# Designing an antibody against a charged site on MraZ

How does a binder pair with one charge when the opposite charge lies next door? This site on the bacterial transcriptional regulator MraZ mixes lysines and arginines with aspartates and a glutamate, and offers only small hydrophobic patches. All structures and outcomes here are computed, and none comes from measurement.

Target sequence: MYFRGRSHRSLDNKGRVMLPTAFRDILLSRSEGGNLVLTTYDRCVMGYPLPDWEEFEQKFHRLKNPSLKLRHFRRLVIGGAEEIVVDKQGRIRIPADHVAYGGLQKDIVIVGQGSKFEIWDKTRFEDLMTLNFDDVADELTESGIDFPI

Starting antibody Fv: VH: DVQLQESGPSLVKPSQTLSLTCSVTGDARKIYYYSWIRKFPGNRLEYMGYVSRNGIASYNPSLKSRISITRDTSKNQYYLDLNSVTTEDTATYYCANDLLGYWGQGTLVTVSA VL: DIVLTQSPATLSVTPGNSVSLSCRASQSIDDELHWYQQKSHESPRLLIKYANELHSGIPSRFSGSGSGTDFTLSINSVETEDFGMYFCQQTDTDIDTFGGGTKLEIK

Binder residues are marked HC (heavy chain) or LC (light chain), and unmarked residues belong to the target. Numbering is sequential along each chain. A script chooses the replacements, and each variant is built on, and compared with, the best design so far.

## Variant 1

Q: HC Leu99, in CDR-H3, rests against target Gln89. Is the HC Leu99 to Glu variant predicted to bind worse than the starting design?

A: Yes, far worse, and it is dropped. No reliable bound structure emerges, so its contacts are unknown. Burying a carboxylate where a hydrophobic side chain sat is probably costly.

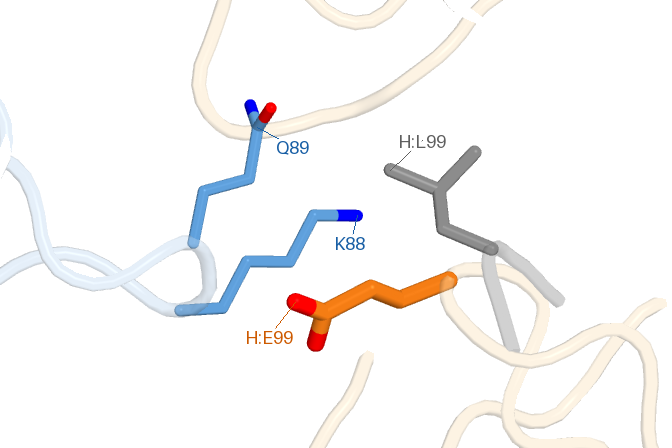
HC Leu99 to Glu, overlaid on the earlier pose, with the old side chain gray, the new one orange and target Lys88 and Gln89 blue. Throughout, dashed lines are the polar contacts of just the one model drawn; the text goes by what most predictions agree on, which may be fewer bonds.

## Variant 2

Q: HC Tyr32 lies against Arg24 and Leu28 and hydrogen-bonds to Asp25. HC Asn54 bonds to the target Glu32 backbone, HC Leu99 meets Gln89, and LC Asp30 bonds to Asn13 near Asp12. Do HC Tyr32 to Gln, HC Asn54 to Trp, HC Leu99 to Gln and LC Asp30 to Ser together compromise predicted binding?

A: Yes, severely, and none is kept. The binder cannot be placed with confidence. Losing two packing side chains may matter, but no single replacement can be blamed.

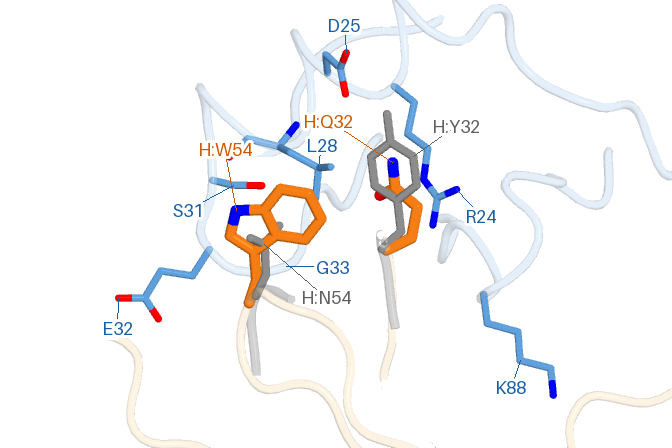
HC Asn54 to Trp and HC Tyr32 to Gln, overlaid on the earlier pose near target Arg24, Asp25, Leu28 and Glu32.

## Variant 3

Q: LC Glu32, in CDR-L1, forms a salt bridge with Arg91 on a target strand. Suppose LC Glu32 to Asn were present. Would the design be a poorer predicted binder?

A: No, a better one, and it becomes the best design so far. LC Asn32 hydrogen-bonds to Arg91. A neutral amide plausibly holds the arginine without bringing negative charge toward nearby Asp12.

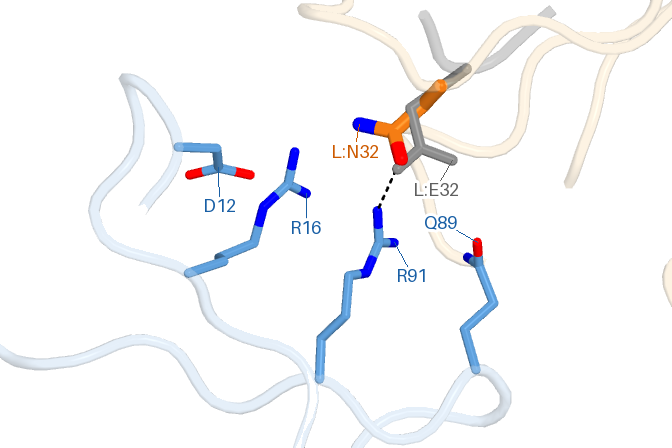
LC Glu32 to Asn, with target Asp12, Arg16, Gln89 and Arg91.

## Variant 4

Q: HC Lys30, in CDR-H1, has no lasting target contact. If only gains in predicted binding are worth keeping, does HC Lys30 to Arg qualify?

A: It doesn't; predicted binding is flat. The arginine also fails to engage the target, which probably explains the tie.

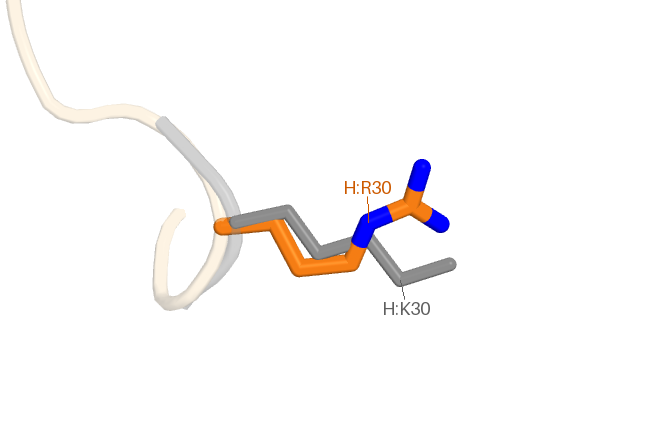
HC Lys30 to Arg, with no target residue near enough to show.

## Variant 5

Q: Neither HC Lys30 nor LC Thr93, in CDR-L3, steadily contacts the target. Is a variant with HC Lys30 to Arg and LC Thr93 to Ser predicted to bind worse?

A: No, the designs are comparable, and the pair is left behind. HC Arg30 grazes Thr21, LC Ser93 stays free, and LC Asp94 loses a backbone hydrogen bond to Lys88. These conservative replacements seem to change little that matters.

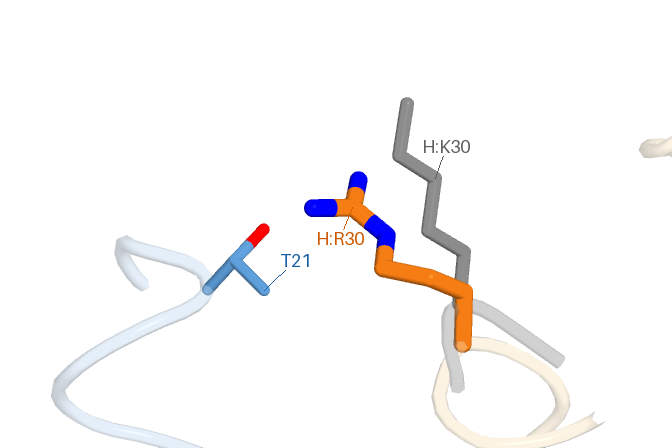
HC Lys30 to Arg, with target Thr21.

## Variant 6

Q: LC Asn32 hydrogen-bonds to Arg91. Does LC Asn32 to Val compromise modelled binding?

A: Yes, it does, so asparagine stays. Valine only brushes Arg16, Gln89 and Arg91. Its side chain cannot hydrogen-bond, a likely handicap in such polar surroundings.

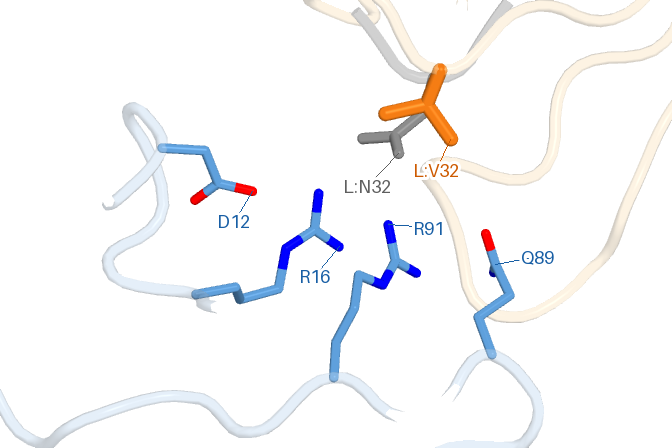
LC Asn32 to Val, with target Asp12, Arg16, Gln89 and Arg91.

## Variant 7

Q: HC Tyr32 now lies along helix residues Thr21, Arg24, Asp25 and Leu28, hydrogen-bonding to Asp25. HC Lys30, HC Ser52 and HC Asp98 have no stable target partners. Suppose HC Lys30 to Arg, HC Tyr32 to Leu, HC Ser52 to His and HC Asp98 to Leu were present. Would predicted binding be poorer?

A: No, better, and all four are carried forward. The binder shifts position. HC Arg30 forms a salt bridge with Asp25 and a backbone hydrogen bond with like-charged Arg24, while HC Leu32 settles against Leu28 and Gly33. HC His52 grazes Gly33, and HC Leu98 grazes Gln89.

Elsewhere, HC Tyr33 and HC Arg53 gain hydrogen bonds to the target backbone at Val86 and Glu32, while some bonds to Lys88 and Gln89 disappear. The new seating may suit the heavy chain better, but the credit belongs to the whole set.

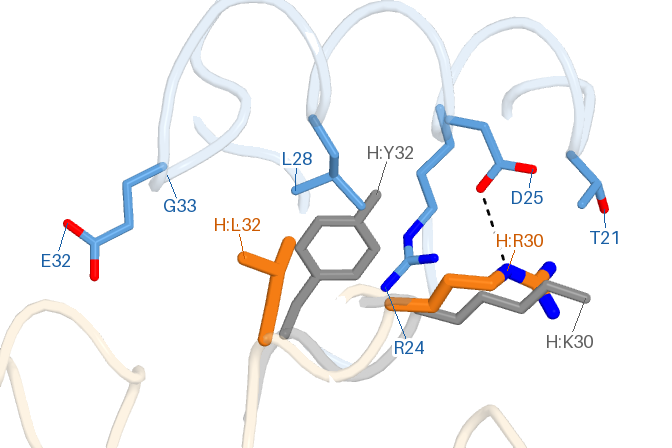
HC Tyr32 to Leu and HC Lys30 to Arg, with the old binder overlaid on the new pose near target Arg24, Asp25, Leu28 and Gly33.

## Variant 8

Q: HC Ala57, in CDR-H2, makes no persistent target contact. Does HC Ala57 to Thr earn a place by improving predicted binding?

A: It doesn't; the prediction is about level. Threonine finds no partner either, suggesting that this position lies outside the interface.

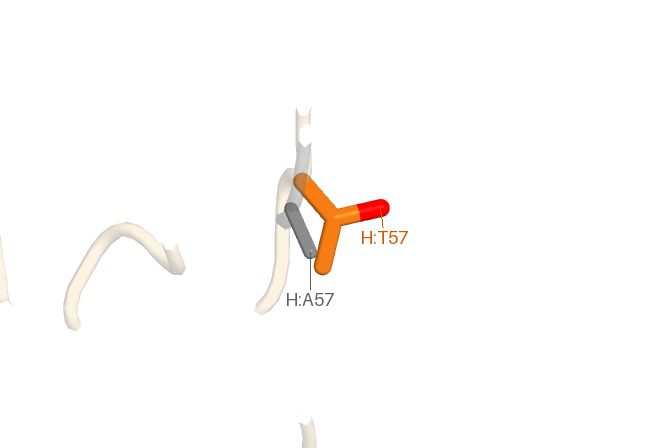
HC Ala57 to Thr, with no target residue within drawing range.

## Variant 9

Q: HC Leu100, in CDR-H3, has no regular target partner, and LC Thr93 now grazes Lys14. Is a variant with HC Leu100 to Tyr and LC Thr93 to Ser predicted to bind worse?

A: No, it is better, and both are kept. HC Tyr100 only brushes Arg24, as LC Ser93 does Lys14. However, HC Leu99 gains packing against Gly90, LC Asn32 gains a hydrogen bond to Asp12, and HC Arg30 gives up both its bond and its like-charge approach to Arg24. The benefit may be indirect, and neither replacement is tested alone.

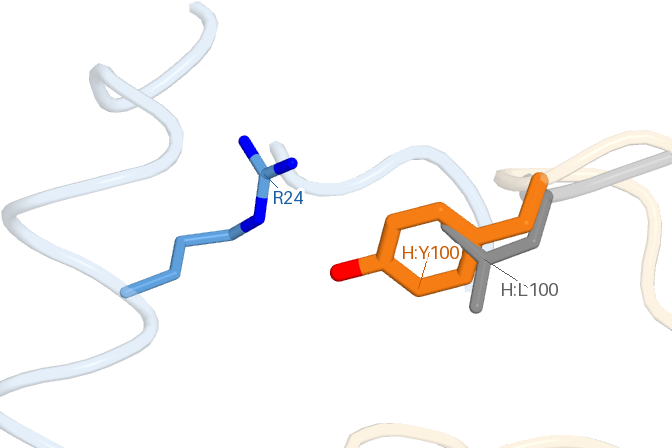
HC Leu100 to Tyr, with target Arg24.

## Variant 10

Q: HC Leu99 sits against Gln89 and Gly90, and LC Asp94 skims Lys88. Do HC Leu99 to Asn and LC Asp94 to Ser compromise predicted binding?

A: Yes, and both are discarded. HC Asn99 still meets Gln89 but loses Gly90, LC Ser94 has no steady partner, and HC Arg53 loses its bond to the target Glu32 backbone. As in variant 1, leucine may fit this loop better than a polar residue, although the second replacement clouds the comparison.

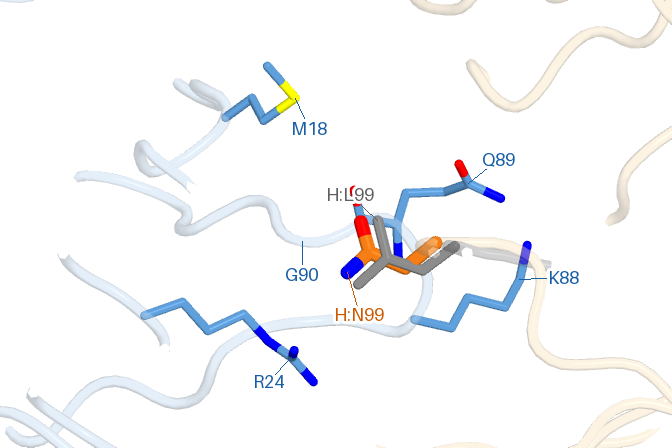
HC Leu99 to Asn, with target Met18, Arg24, Lys88, Gln89 and Gly90.

## Variant 11

Q: In CDR-L3, LC Thr91 leans on Gln89 and bonds through its backbone to Arg91, while LC Asp94 skims Lys88. Suppose LC Thr91 to Gln and LC Asp94 to Trp were present. Would the design be a poorer predicted binder?

A: Yes, a far poorer one, so neither stays. LC Gln91 adds a hydrogen bond to Gln89, and the LC Trp94 backbone bonds to Lys88. Yet LC Asp30 loses its packing against Asp12 and Asn13, and LC Asn32 its bond to Asp12. The added bulk may pry CDR-L1 away.

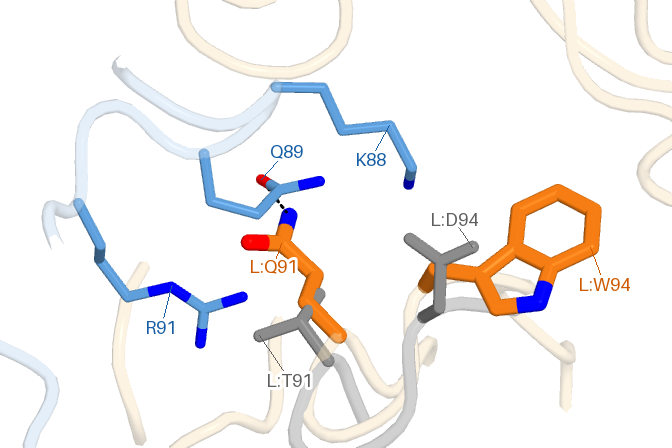
LC Thr91 to Gln and LC Asp94 to Trp, with target Lys88, Gln89 and Arg91.

## Variant 12

Q: LC Asn32 hydrogen-bonds to both Asp12 and Arg91. With room only for variants that improve predicted binding, does LC Asn32 to Glu qualify?

A: It doesn't; predicted binding goes down. Glutamate restores the Arg91 salt bridge but sits close to Asp12, and LC Asp30 loses contacts with Asp12 and Asn13. Repulsion probably outweighs the bridge, in agreement with variant 3.

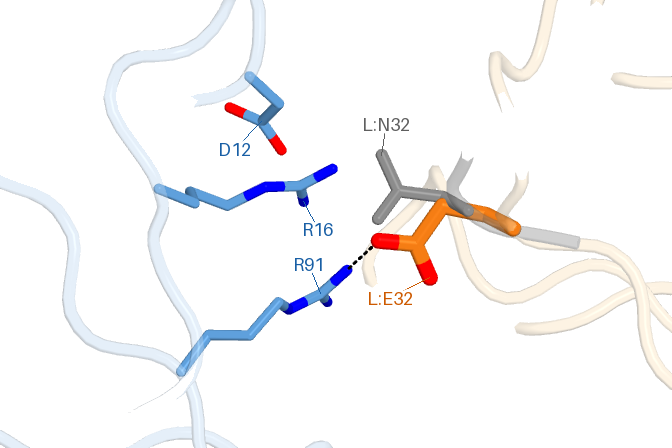
LC Asn32 to Glu, with target Asp12, Arg16 and Arg91.

## Variant 13

Q: LC Asp96, in CDR-L3, forms a salt bridge with Lys88. Is the LC Asp96 to Gln variant predicted to bind worse than the best design so far?

A: Yes, far worse, so aspartate remains. Glutamine loses the bridge and merely brushes Gln89, and HC Arg53 loses its bond to the target Glu32 backbone. Lys88 lies among heavy-chain tyrosines, where it probably needs a countercharge to offset reduced access to water.

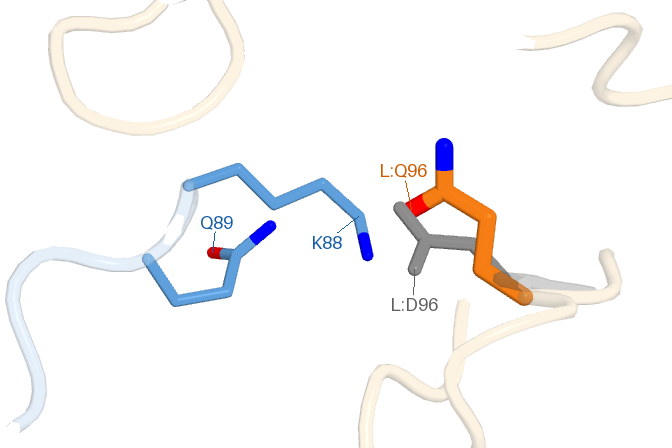
LC Asp96 to Gln, with target Lys88 and Gln89.

## Variant 14

Q: HC Leu32 contacts Leu28 and Gly33, and HC Leu99 contacts Gln89 and Gly90, while HC Asn54 and HC Ala57 lack steady partners. Do HC Leu32 to Tyr, HC Asn54 to Gly, HC Ala57 to Thr and HC Leu99 to Thr compromise modelled binding?

A: Yes, greatly, and the set is dropped. HC Tyr32 meets Leu28, Gly34 and Val86 and bonds to the Gly34 backbone. HC Gly54 grazes Gly33, HC Thr57 stays free, and HC Thr99 trades packing for a bond to the Lys88 backbone. Light-chain contacts with Asp12 and Gln89 are also lost. These losses may outweigh the new bonds, but the individual effects cannot be separated.

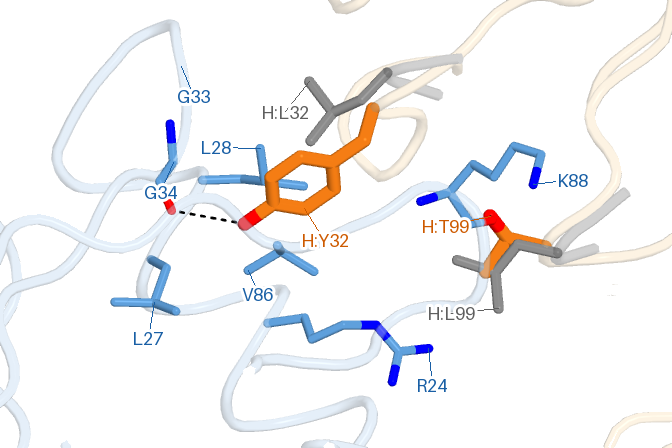
HC Leu32 to Tyr and HC Leu99 to Thr, with target Leu28, Gly33, Gly34, Val86 and Lys88.

## Variant 15

Q: HC Tyr100 lightly touches Arg24 on the target helix. Suppose HC Tyr100 to Arg were present. Would predicted binding be poorer?

A: Yes, poorer, so tyrosine stays. The arginine forms a salt bridge with Asp25, while HC Arg53 loses its bond to the target Glu32 backbone. The contacts do not clearly explain the decline, though another positive charge near Arg24 may be unfavorable.

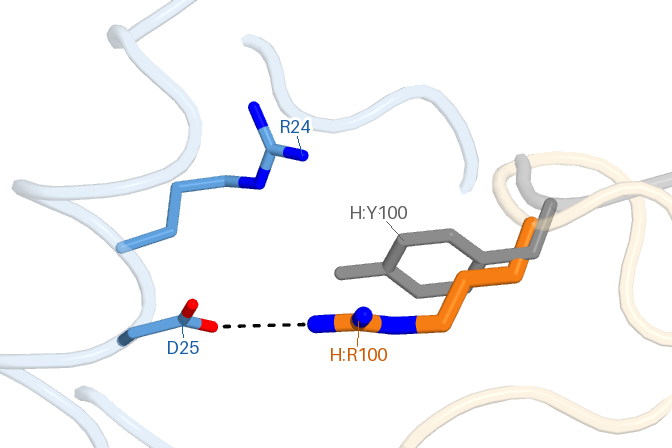
HC Tyr100 to Arg, with target Arg24 and Asp25.

## Variant 16

Q: HC Tyr33 bonds to the Val86 backbone and lies against Asp87 and Lys88, while LC His34 grazes Gln89. If only predicted improvements count, do HC Tyr33 to Asn and LC His34 to Ser qualify?

A: They don't; predicted binding falls. HC Asn33 retains only the Lys88 contact, LC Ser34 has no steady partner, and LC Asn32 loses its bond to Asp12. Tyrosine's reach and broad ring are probably missed, though either replacement could contribute.

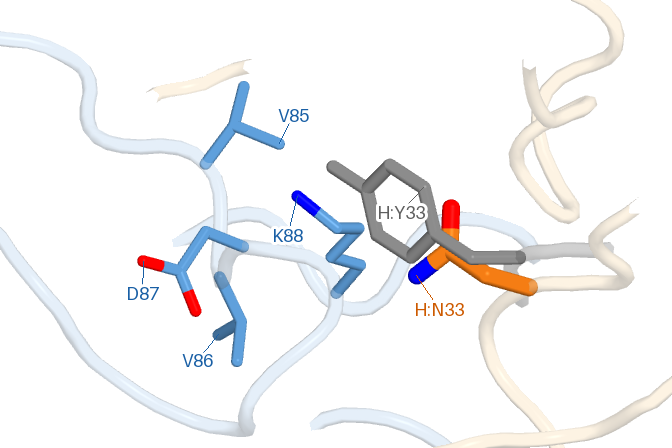
HC Tyr33 to Asn, with target Val85, Val86, Asp87 and Lys88.

## Variant 17

Q: LC Tyr50, in CDR-L2, rests against Met18 and Arg91 and bonds to the Gln89 backbone, while LC Ser93 brushes Lys14. Is a variant with LC Tyr50 to Phe and LC Ser93 to Arg predicted to bind worse?

A: No, it is comparable, and the best design so far stands. LC Phe50 preserves the packing, LC Arg93 approaches like-charged Lys14, and LC Lys49 gains a hydrogen bond to Gln89. That bond may compensate for the missing hydroxyl.

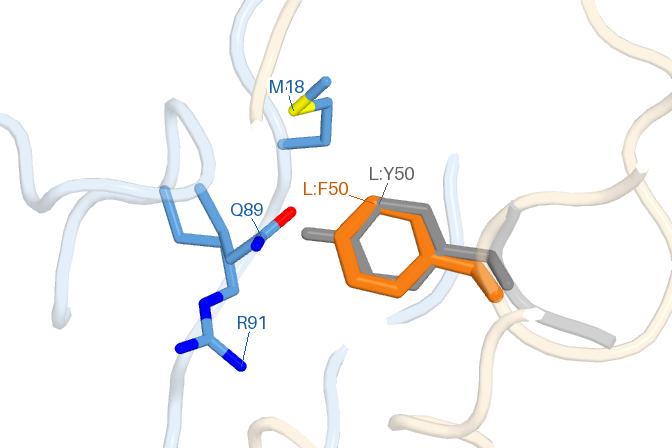
LC Tyr50 to Phe, with target Met18, Gln89 and Arg91.

## The best design

Variant 9 is the overall best, and is predicted to bind far better than the start. It carries HC Arg30, HC Leu32, HC His52, HC Leu98, HC Tyr100, LC Asn32 and LC Ser93.

Final sequence: VH: DVQLQESGPSLVKPSQTLSLTCSVTGDARRILYYSWIRKFPGNRLEYMGYVHRNGIASYNPSLKSRISITRDTSKNQYYLDLNSVTTEDTATYYCANLLYGYWGQGTLVTVSA VL: DIVLTQSPATLSVTPGNSVSLSCRASQSIDDNLHWYQQKSHESPRLLIKYANELHSGIPSRFSGSGSGTDFTLSINSVETEDFGMYFCQQTDSDIDTFGGGTKLEIK

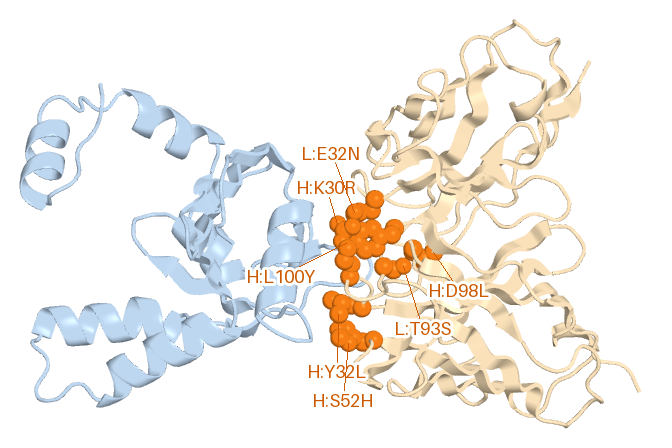
The final complex, with the target pale blue, the binder pale orange and side chains that differ from the start as orange spheres.

## What MraZ wants from a binder

The predictions favor a firm hold on the target loop from Val86 to Gly90. That means a carboxylate at LC 96 for Lys88, hydrophobic leucine at HC 99 against Gln89 and Gly90, and probably tyrosine at HC 33. Between Asp12 and Arg91, they favor a neutral hydrogen-bonding side chain at LC 32, where asparagine beats both glutamate and valine.

At the helix, HC Arg30 pairs with Asp25 and HC Leu32 meets Leu28, though their benefit appears only within a group. An aromatic ring seems sufficient at LC 50. LC Asp92 pairs with Lys14 and Arg16, HC Arg53 pairs with target Glu32, and HC Tyr47 and HC Tyr50 adjoin Lys88, but these positions are untested.

The predictions argue against neutralizing LC 96, polar residues at HC 99, arginine at HC 100, and enlarging LC 91 and LC 94 together. On this mixed surface, a salt bridge is best judged together with the charges around it and the contacts it displaces.